Tuning a nanobody against an Acinetobacter DUF596 protein

Our target is a DUF596 domain-containing protein from Acinetobacter, with this sequence: MEIKQLTPAEITRNDYGFWTHPVLDEYLNQVLGDREFMTNSEHLHMMNYFNINLRQTQMEWDCSEELSDKYWGDGDIDAVAEWQPTQPQGDGWFLVSINDTDDGPIAWWAKEKVA

Here is our starting nanobody, numbered sequentially along the chain: DVQLVESGGGLVQPGGSLRLSCAASESIFGRSLMAWYRQGPGEQRELVAVITYPGGSKYADSVKGRFTISRDNAKNMVYLLMSNLRPEDTAVYYCNRLLRTPWGQGTQVTVSS

The predicted pose of the binder on its target:
Amino acid sequence: MEIKQLTPAEITRNDYGFWTHPVLDEYLNQVLGDREFMTNSEHLHMMNYFNINLRQTQMEWDCSEELSDKYWGDGDIDAVAEWQPTQPQGDGWFLVSINDTDDGPIAWWAKEKVA
Amino acid sequence: DVQLVESGGGLVQPGGSLRLSCAASESIFGRSLMAWYRQGPGEQRELVAVITYPGGSKYADSVKGRFTISRDNAKNMVYLLMSNLRPEDTAVYYCNRLLRTPWGQGTQVTVSS
Repeated sequence: MEIKQLTPAEITRNDYGFWTHPVLDEYLNQVLGDREFMTNSEHLHMMNYFNINLRQTQMEWDCSEELSDKYWGDGDIDAVAEWQPTQPQGDGWFLVSINDTDDGPIAWWAKEKVA
Repeated sequence: DVQLVESGGGLVQPGGSLRLSCAASESIFGRSLMAWYRQGPGEQRELVAVITYPGGSKYADSVKGRFTISRDNAKNMVYLLMSNLRPEDTAVYYCNRLLRTPWGQGTQVTVSS
């Protein structure tokens, strides 16, 4: 298996506003196949493999009231594409996914661990 | 894992109607987007319709005005009402979340003169 670094990449959100970093997507396809969720152990293994910390931003709690009303009130799918997830506090965070979940859209951010 | 079960397919004449249903084998979809896809003979699976948790919908151009997606969040059901069916609508129809959810077996719709 070729070891690939997870570094900032061009964000190319699809028609519904979702995106997964291509290196992360390849890793998830190999580890999960068609499974939906990682175990806690698998999650930790991935963080060590890429040498990263992870943070999440949930659209429901992050987006403007106007955008929240558009999505949760009106059900307008375009609201996800309009959402710009807030970067976590601190330097070095970069986006690695924006995807739907049982709790609505979530963005994941990665930051390289400093030795 | 949520397992999705499609039903309601069948053989229908052109111009006819069918109502497809999608149920979870477990009781909870959550607040996720739900979608219907279809796969015709020798073709790639294509997205047909999407519905948000509050009920907003979006359709592929090929089915606009003929198909209606709906959901009943209390029953964890998603539906596809297909009207004015054409032979090119012949396919296996699948529901899914826009997540890494295993595909169900689908339900066959055959539109034949």

Every structure here is computed, and each verdict rests on a prediction of the interface rather than a measured affinity.

We begin with S32N/T101R, whose predicted effect is stronger binding. In CDR1, Ser32 only grazes the target, whereas asparagine hydrogen-bonds to target Asp102. In CDR3, Thr101 hardly reaches target Glu36, but the longer arginine lies along target Leu32, Asp34 and Arg35 and hydrogen-bonds to the backbone of Gly33. Nearby pairings shift too: binder Arg100 gains a salt bridge to target Glu36, while binder Arg97 loses one to target Asp102. We cannot divide the credit from this design alone. It becomes our template, the best design so far, on which new mutations are made.

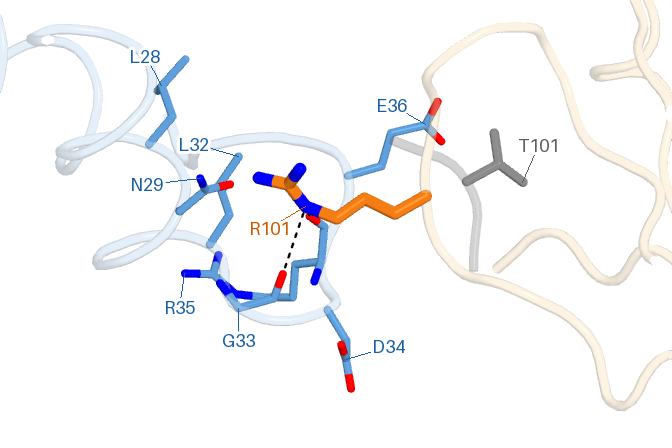
T101R beside target Leu28, Asn29 and Leu32 through Glu36, with the old side chain in gray, the new one in orange and the target in blue. In every panel, a dashed line is a polar contact in that particular model; the text counts only contacts that most of the models share.

Predicted affinity after K58R/R97Q stands below that of the template. In CDR2, arginine keeps the contact Lys58 makes with target Tyr16 and its salt bridge to Asp78, but gives up Ile77 and a hydrogen bond to the Asp15 backbone. In CDR3, neutral glutamine cannot reproduce the salt bridge from Arg97 to target Glu36. Either loss could matter, and we keep neither mutation.

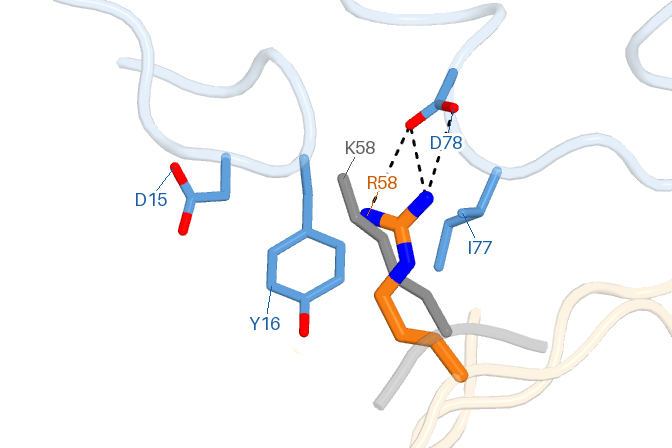
K58R with target Asp15, Tyr16, Ile77 and Asp78.

The I28L/G56A design is expected to bind less tightly than the template. At position 28 in CDR1, leucine skims target Asp102 just as isoleucine does. In CDR2, the added methyl group at 56 rests against target Gly75, while elsewhere binder Asn32 loses a hydrogen bond to target Asp102. These small changes do not clearly explain the decline. The template stays.

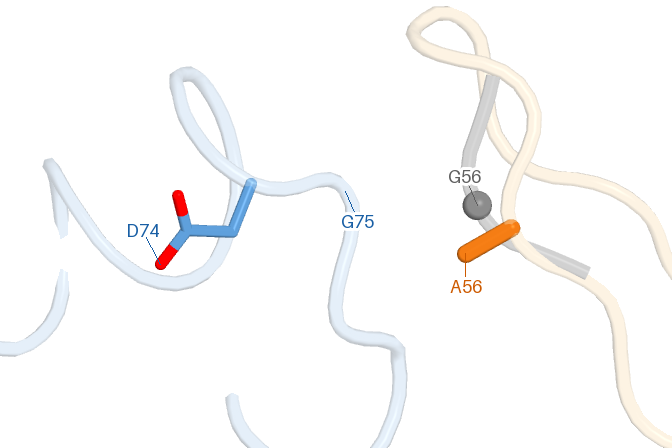
G56A with target Asp74 and Gly75.

The expected effect of R31M is that binding gets much weaker. Arg31, in CDR1, lies against target Trp72, forms a salt bridge with Glu60 and shares a backbone-to-backbone hydrogen bond with Asp102. Methionine preserves the tryptophan contact and the backbone bond, but has no charge to offer Glu60. Binder Leu33 and Arg101 also lose some packing. Because this is a single mutation, we can reasonably infer that a long, greasy side chain is not enough here and that the charge matters. We retain the arginine.

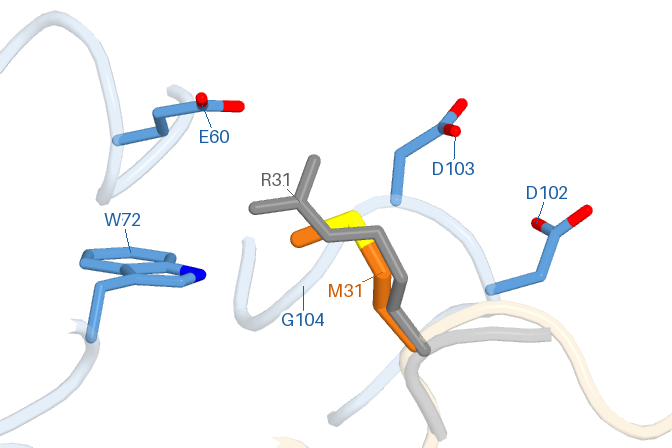
R31M with target Glu60, Trp72, Asp102, Asp103 and Gly104.

With R97H, computed affinity falls short of the template's. Histidine is shorter than arginine and mostly uncharged at neutral pH, and the salt bridge from this CDR3 position to target Glu36 dwindles to a glancing contact. Binder Arg101 also comes away from target Gly33, Asp34 and Arg35, so Arg97 may help hold the whole loop against this acidic stretch. We leave the mutation behind.

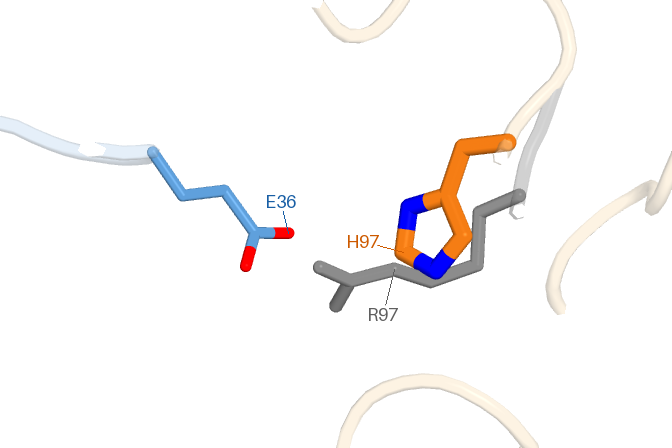
R97H with target Glu36.

The R97Y design is modelled as a weaker binder than the template. Tyrosine offers bulk and a hydroxyl group, yet it scarcely meets target Glu36. Binder Pro102 picks up a contact with that glutamate, but Arg101 loses target Asp34 and Arg35, and Lys58 loses Ile77. Glutamine, histidine and tyrosine all forfeit the same salt bridge, which points to positive charge as the useful property at 97. Arg97 remains.

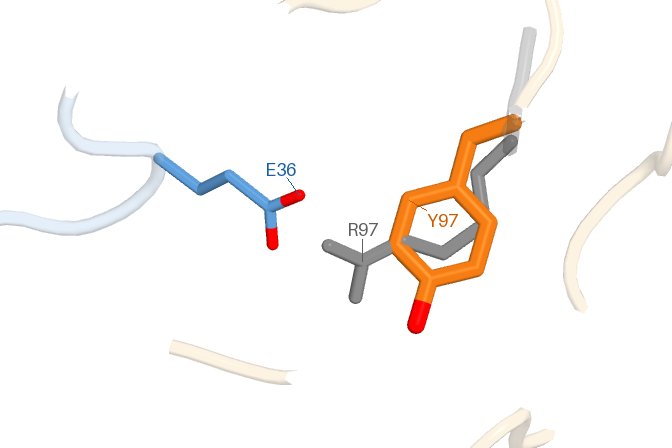
R97Y with target Glu36.

For L99F, the predicted result is stronger binding. In the template, Leu99 of CDR3 sits against target Phe18. Phenylalanine keeps that contact and extends to target Tyr16, with no other contacts changing. A broad, flat ring is a natural partner for aromatic side chains, and it probably covers this patch more fully than leucine can. We carry Phe99 forward in the new template.

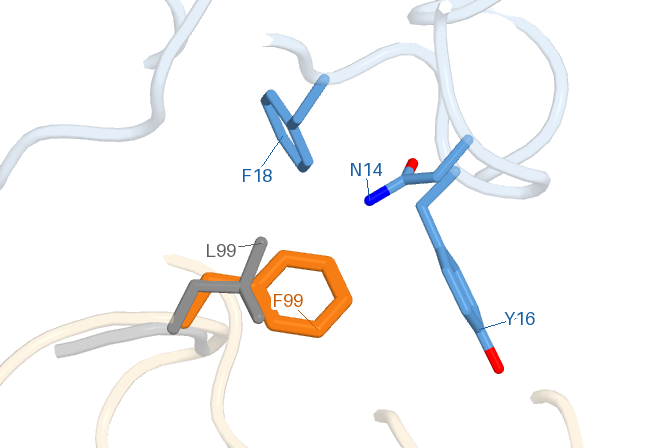
L99F with target Asn14, Tyr16 and Phe18.

Predicted affinity after P102D sits lower than the template's. Binder Pro102, in CDR3, only brushes target Asp34. Aspartate makes more contact, lying against target Glu36 and forming a backbone hydrogen bond to it, and binder Arg100 and Arg101 gain contacts there as well. But it also brings a negative charge close to that glutamate, and Arg101 loses target Asp34. Repulsion, perhaps with the loss of proline's rigidity, seems to outweigh the additions. We keep the proline.

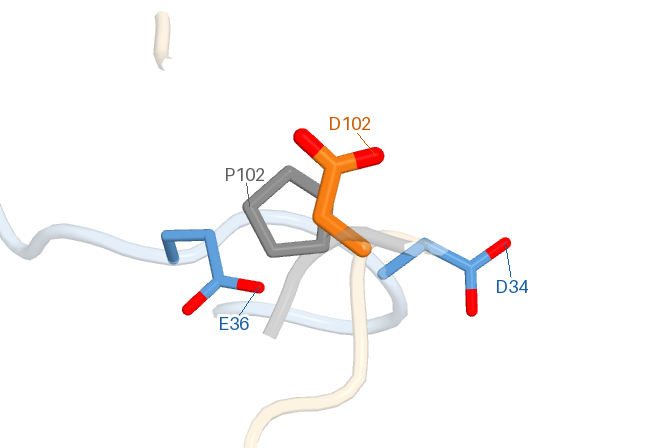
P102D with target Asp34 and Glu36.

The R100Y design is expected to bind far less tightly than the template. In the template, Arg100 of CDR3 rests on target Thr101 and forms salt bridges with both Glu36 and Asp102, linking separate target loops. Tyrosine merely leans on Glu36. Binder Val50 also loses target Ile77, and Arg101 loses Asp34. A site flanked by carboxylates plausibly needs a positive charge, which an aromatic ring cannot supply. Arg100 stays.

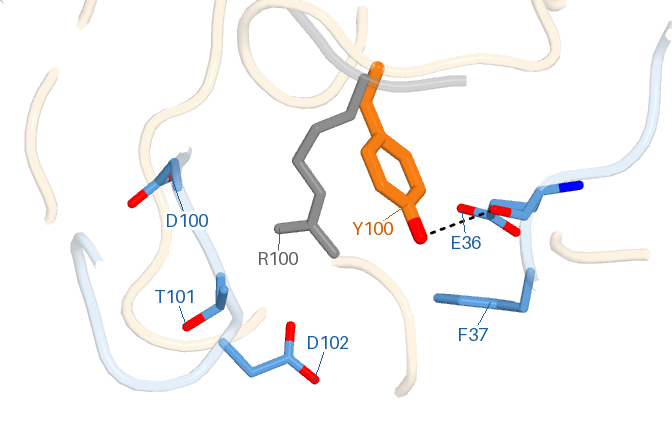
R100Y with target Glu36, Phe37, Asp100, Thr101 and Asp102.

The modelled effect of R101G is a weakening of binding. In the current template, Arg101 hydrogen-bonds to target Asn29 and the Gly33 backbone, and runs along Asp34, Arg35 and Glu36. Glycine leaves only a faint contact with Asp34. This isolates a position that we earlier changed in a pair, and it suggests that arginine contributes through its reach and hydrogen bonding, although glycine's flexibility may cost something too. We hold on to Arg101.

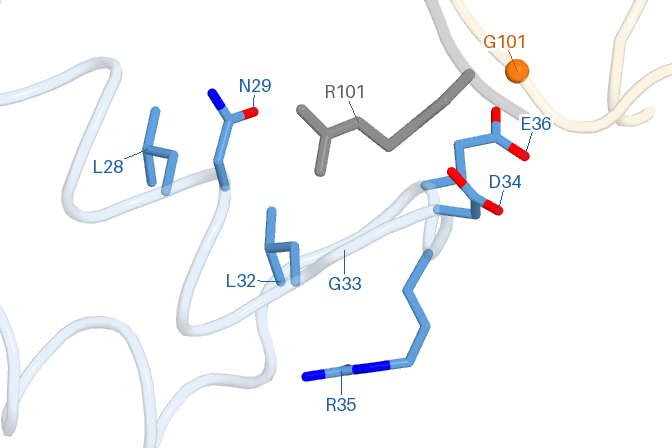
R101G with target Leu28, Asn29 and Leu32 through Glu36.

After S27N/N32G, computed affinity stands above that of the template. Both positions are in CDR1. Neither serine nor asparagine at 27 makes steady contact with the target. Asn32 by now only skirts target Asp100, Thr101 and Asp102, and glycine does the same, so the contacts do not explain the gain. Glycine might let the loop settle more comfortably, but that is conjecture, and neither mutation is tested alone. Both enter the template.

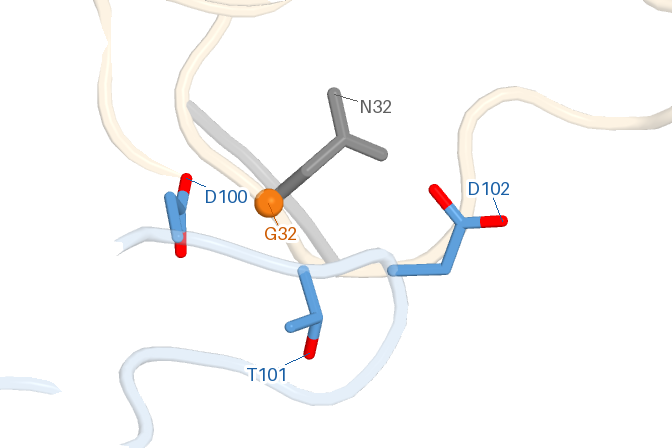
N32G with target Asp100, Thr101 and Asp102.

The R31M/R101S design is predicted to hold the target much more weakly than the template does. This time methionine at 31 loses target Trp72 and the backbone bond to Asp102 along with the Glu60 salt bridge. Serine at 101 is too short to take over arginine's contacts with target Asn29 and Gly33 through Glu36. Binder Leu33 and Pro54 also slip from target Tyr71 and Gly73, respectively. That agrees with the separate losses at 31 and 101, and we adopt neither mutation.

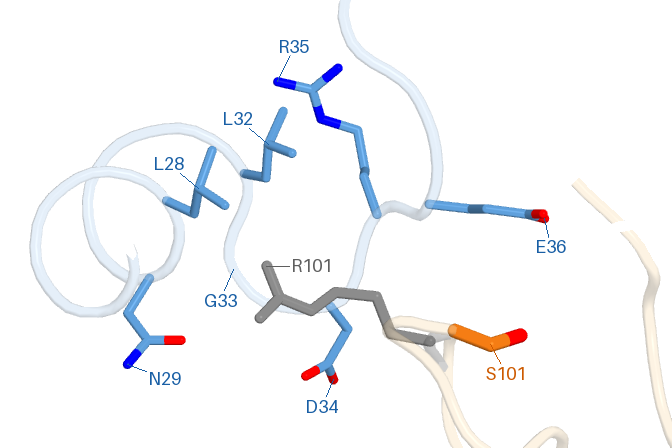
R101S with target Leu28, Asn29 and Leu32 through Glu36.

With L98S, binding is expected to get weaker. Leu98, in CDR3, nestles against target Tyr16 and Phe18. Serine abandons both and hydrogen-bonds to target Asp100 instead. Neighboring binder Phe99 loses Tyr16 too, and the binder's Asp1 comes near the like-charged target Glu36. The new hydrogen bond apparently does not repay the lost hydrophobic packing, so we keep the leucine.

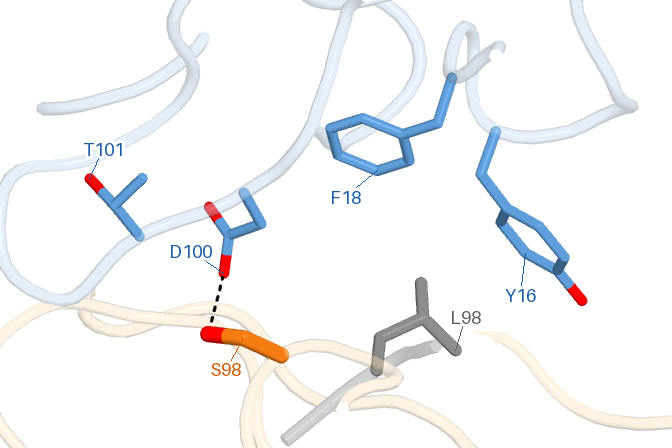
L98S with target Tyr16, Phe18, Asp100 and Thr101.

Modelled affinity after G32N/G56L lies far below the template's. Locally, each mutation adds something: asparagine in CDR1 hydrogen-bonds to target Asp102, and leucine in CDR2 presses against target Gly75. However, binder Arg31 loses its backbone bond to target Asp102, and Leu33 loses both its backbone bond to Asp100 and its contact with Phe18. Asn32 is tolerated in earlier templates, and both designs that enlarge Gly56 fare worse, so crowding at 56 is a suspect, though never isolated. Both glycines stay.

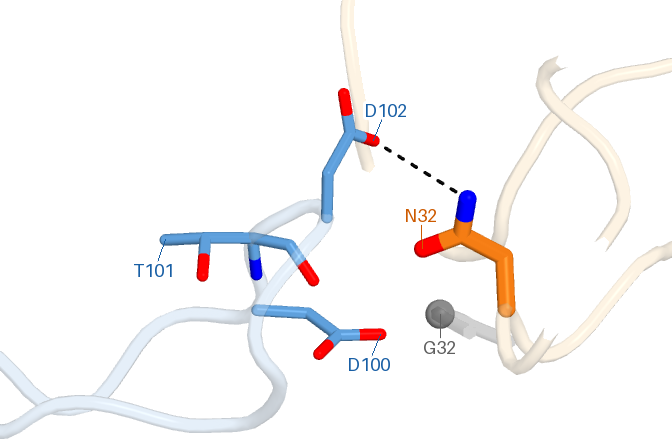
G32N with target Asp100, Thr101 and Asp102.

The R100W/R101D design is expected to bind far more weakly than the template. The prediction cannot place it reliably on the target, so we have no new contacts to interpret. We can say that it removes the CDR3 arginines that engage target Asn29, Gly33 through Glu36, and Asp102. It substitutes a bulky neutral ring and a negative charge, probably a poor match for such an acidic surface. The template is unchanged.

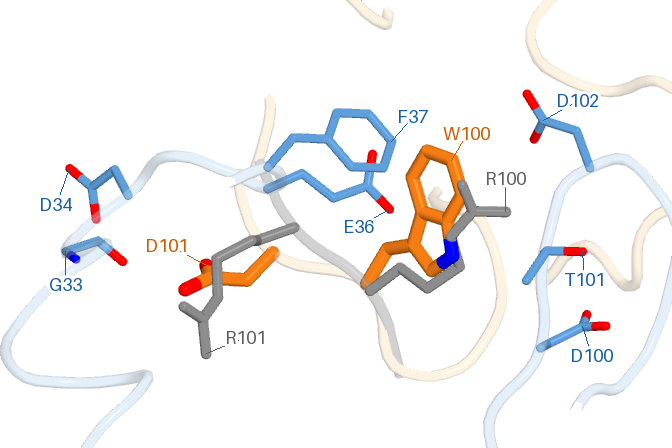
R100W/R101D laid onto the earlier design's pose, with target Gly33, Asp34, Glu36, Phe37 and Asp100 through Asp102.

The predicted consequence of L33F/V50I is much weaker binding. Leu33, in CDR1, fits among target Phe18, Tyr71 and Ile77 and makes a backbone hydrogen bond to Asp100. Phenylalanine retains Tyr71 and Ile77 but loses the rest. In CDR2, isoleucine meets target Tyr16 and Ile77 just as Val50 does. The direct losses are at 33, but both side chains grow beside Ile77, and either could overfill the space. We discard the pair.

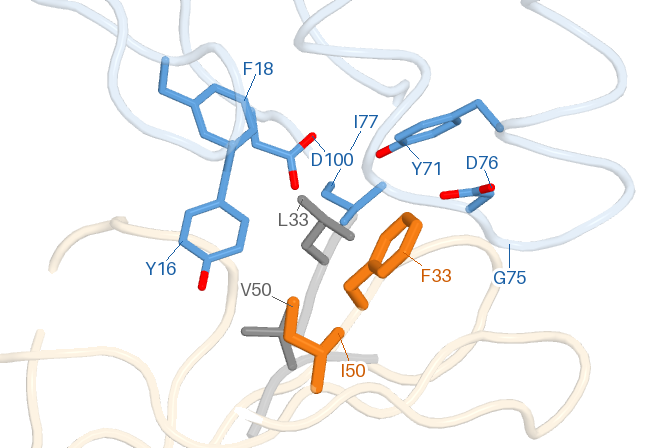
L33F/V50I with target Tyr16, Phe18, Tyr71, Gly75 through Ile77, and Asp100.

Predicted affinity after F99L/R100H stands far below that of the template. Leucine at 99 leaves target Tyr16 and Phe18 for target Asn99 and Asp100. Histidine at 100 makes neither of arginine's salt bridges and only just reaches target Glu36. Binder Leu33, Val50 and Pro54 shed contacts as well. Both CDR3 mutations remove residues favored in the single-mutation designs, so both probably contribute, and we keep neither.

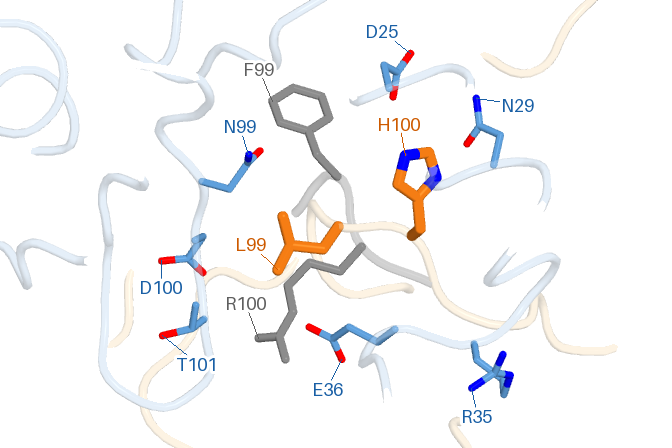
F99L/R100H with target Asp25, Asn29, Arg35, Glu36 and Asn99 through Thr101.

Our best design therefore carries S27N/S32G/L99F/T101R relative to the start. Its interface is modelled with confidence, and it is predicted to bind far better than the starting nanobody. Here is its sequence: DVQLVESGGGLVQPGGSLRLSCAASENIFGRGLMAWYRQGPGEQRELVAVITYPGGSKYADSVKGRFTISRDNAKNMVYLLMSNLRPEDTAVYYCNRLFRRPWGQGTQVTVSS

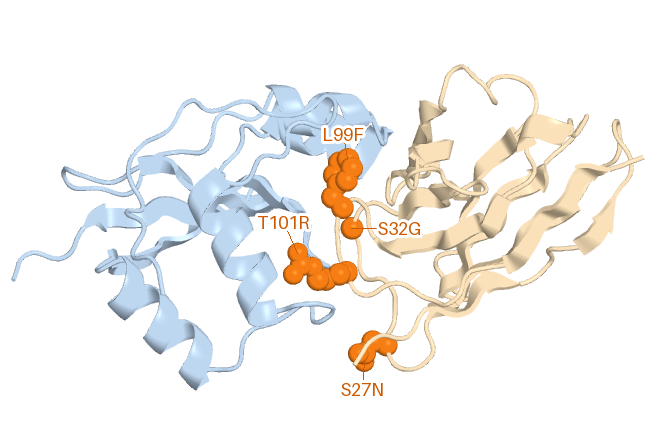
The whole final complex, with the target in pale blue, the binder in pale orange and side chains that differ from the start as orange spheres.

So what does this target want from a binder? The predictions favor arginines facing its acidic loops and helix: binder Arg31 at target Glu60 and Trp72, Arg97 at Glu36, Arg100 between Glu36 and Asp102, and Arg101 along Asn29 and Gly33 through Glu36. Among the single mutations, replacing Arg31 or Arg100 costs the most.

They also favor well-fitted hydrophobic side chains, with binder Leu98 and Phe99 covering target Tyr16 and Phe18, and Leu33 lodged among Phe18, Tyr71 and Ile77. Binder Leu47, Val50, Thr52, Pro54 and Lys58 complete the contact around target Tyr16 and Trp72 through Ile77, though none is tested alone. Glycines at binder positions 32 and 56 are a tentative preference, drawn only from paired mutations.

The predictions argue against neutralizing those arginines, placing an acidic residue near target Glu36, or trading hydrophobic cover for a small polar side chain, and they suggest caution with added bulk at binder positions 33, 50 and 56. On this surface, they favor a new contact when it leaves the existing salt bridges, backbone bonds and aromatic packing largely intact.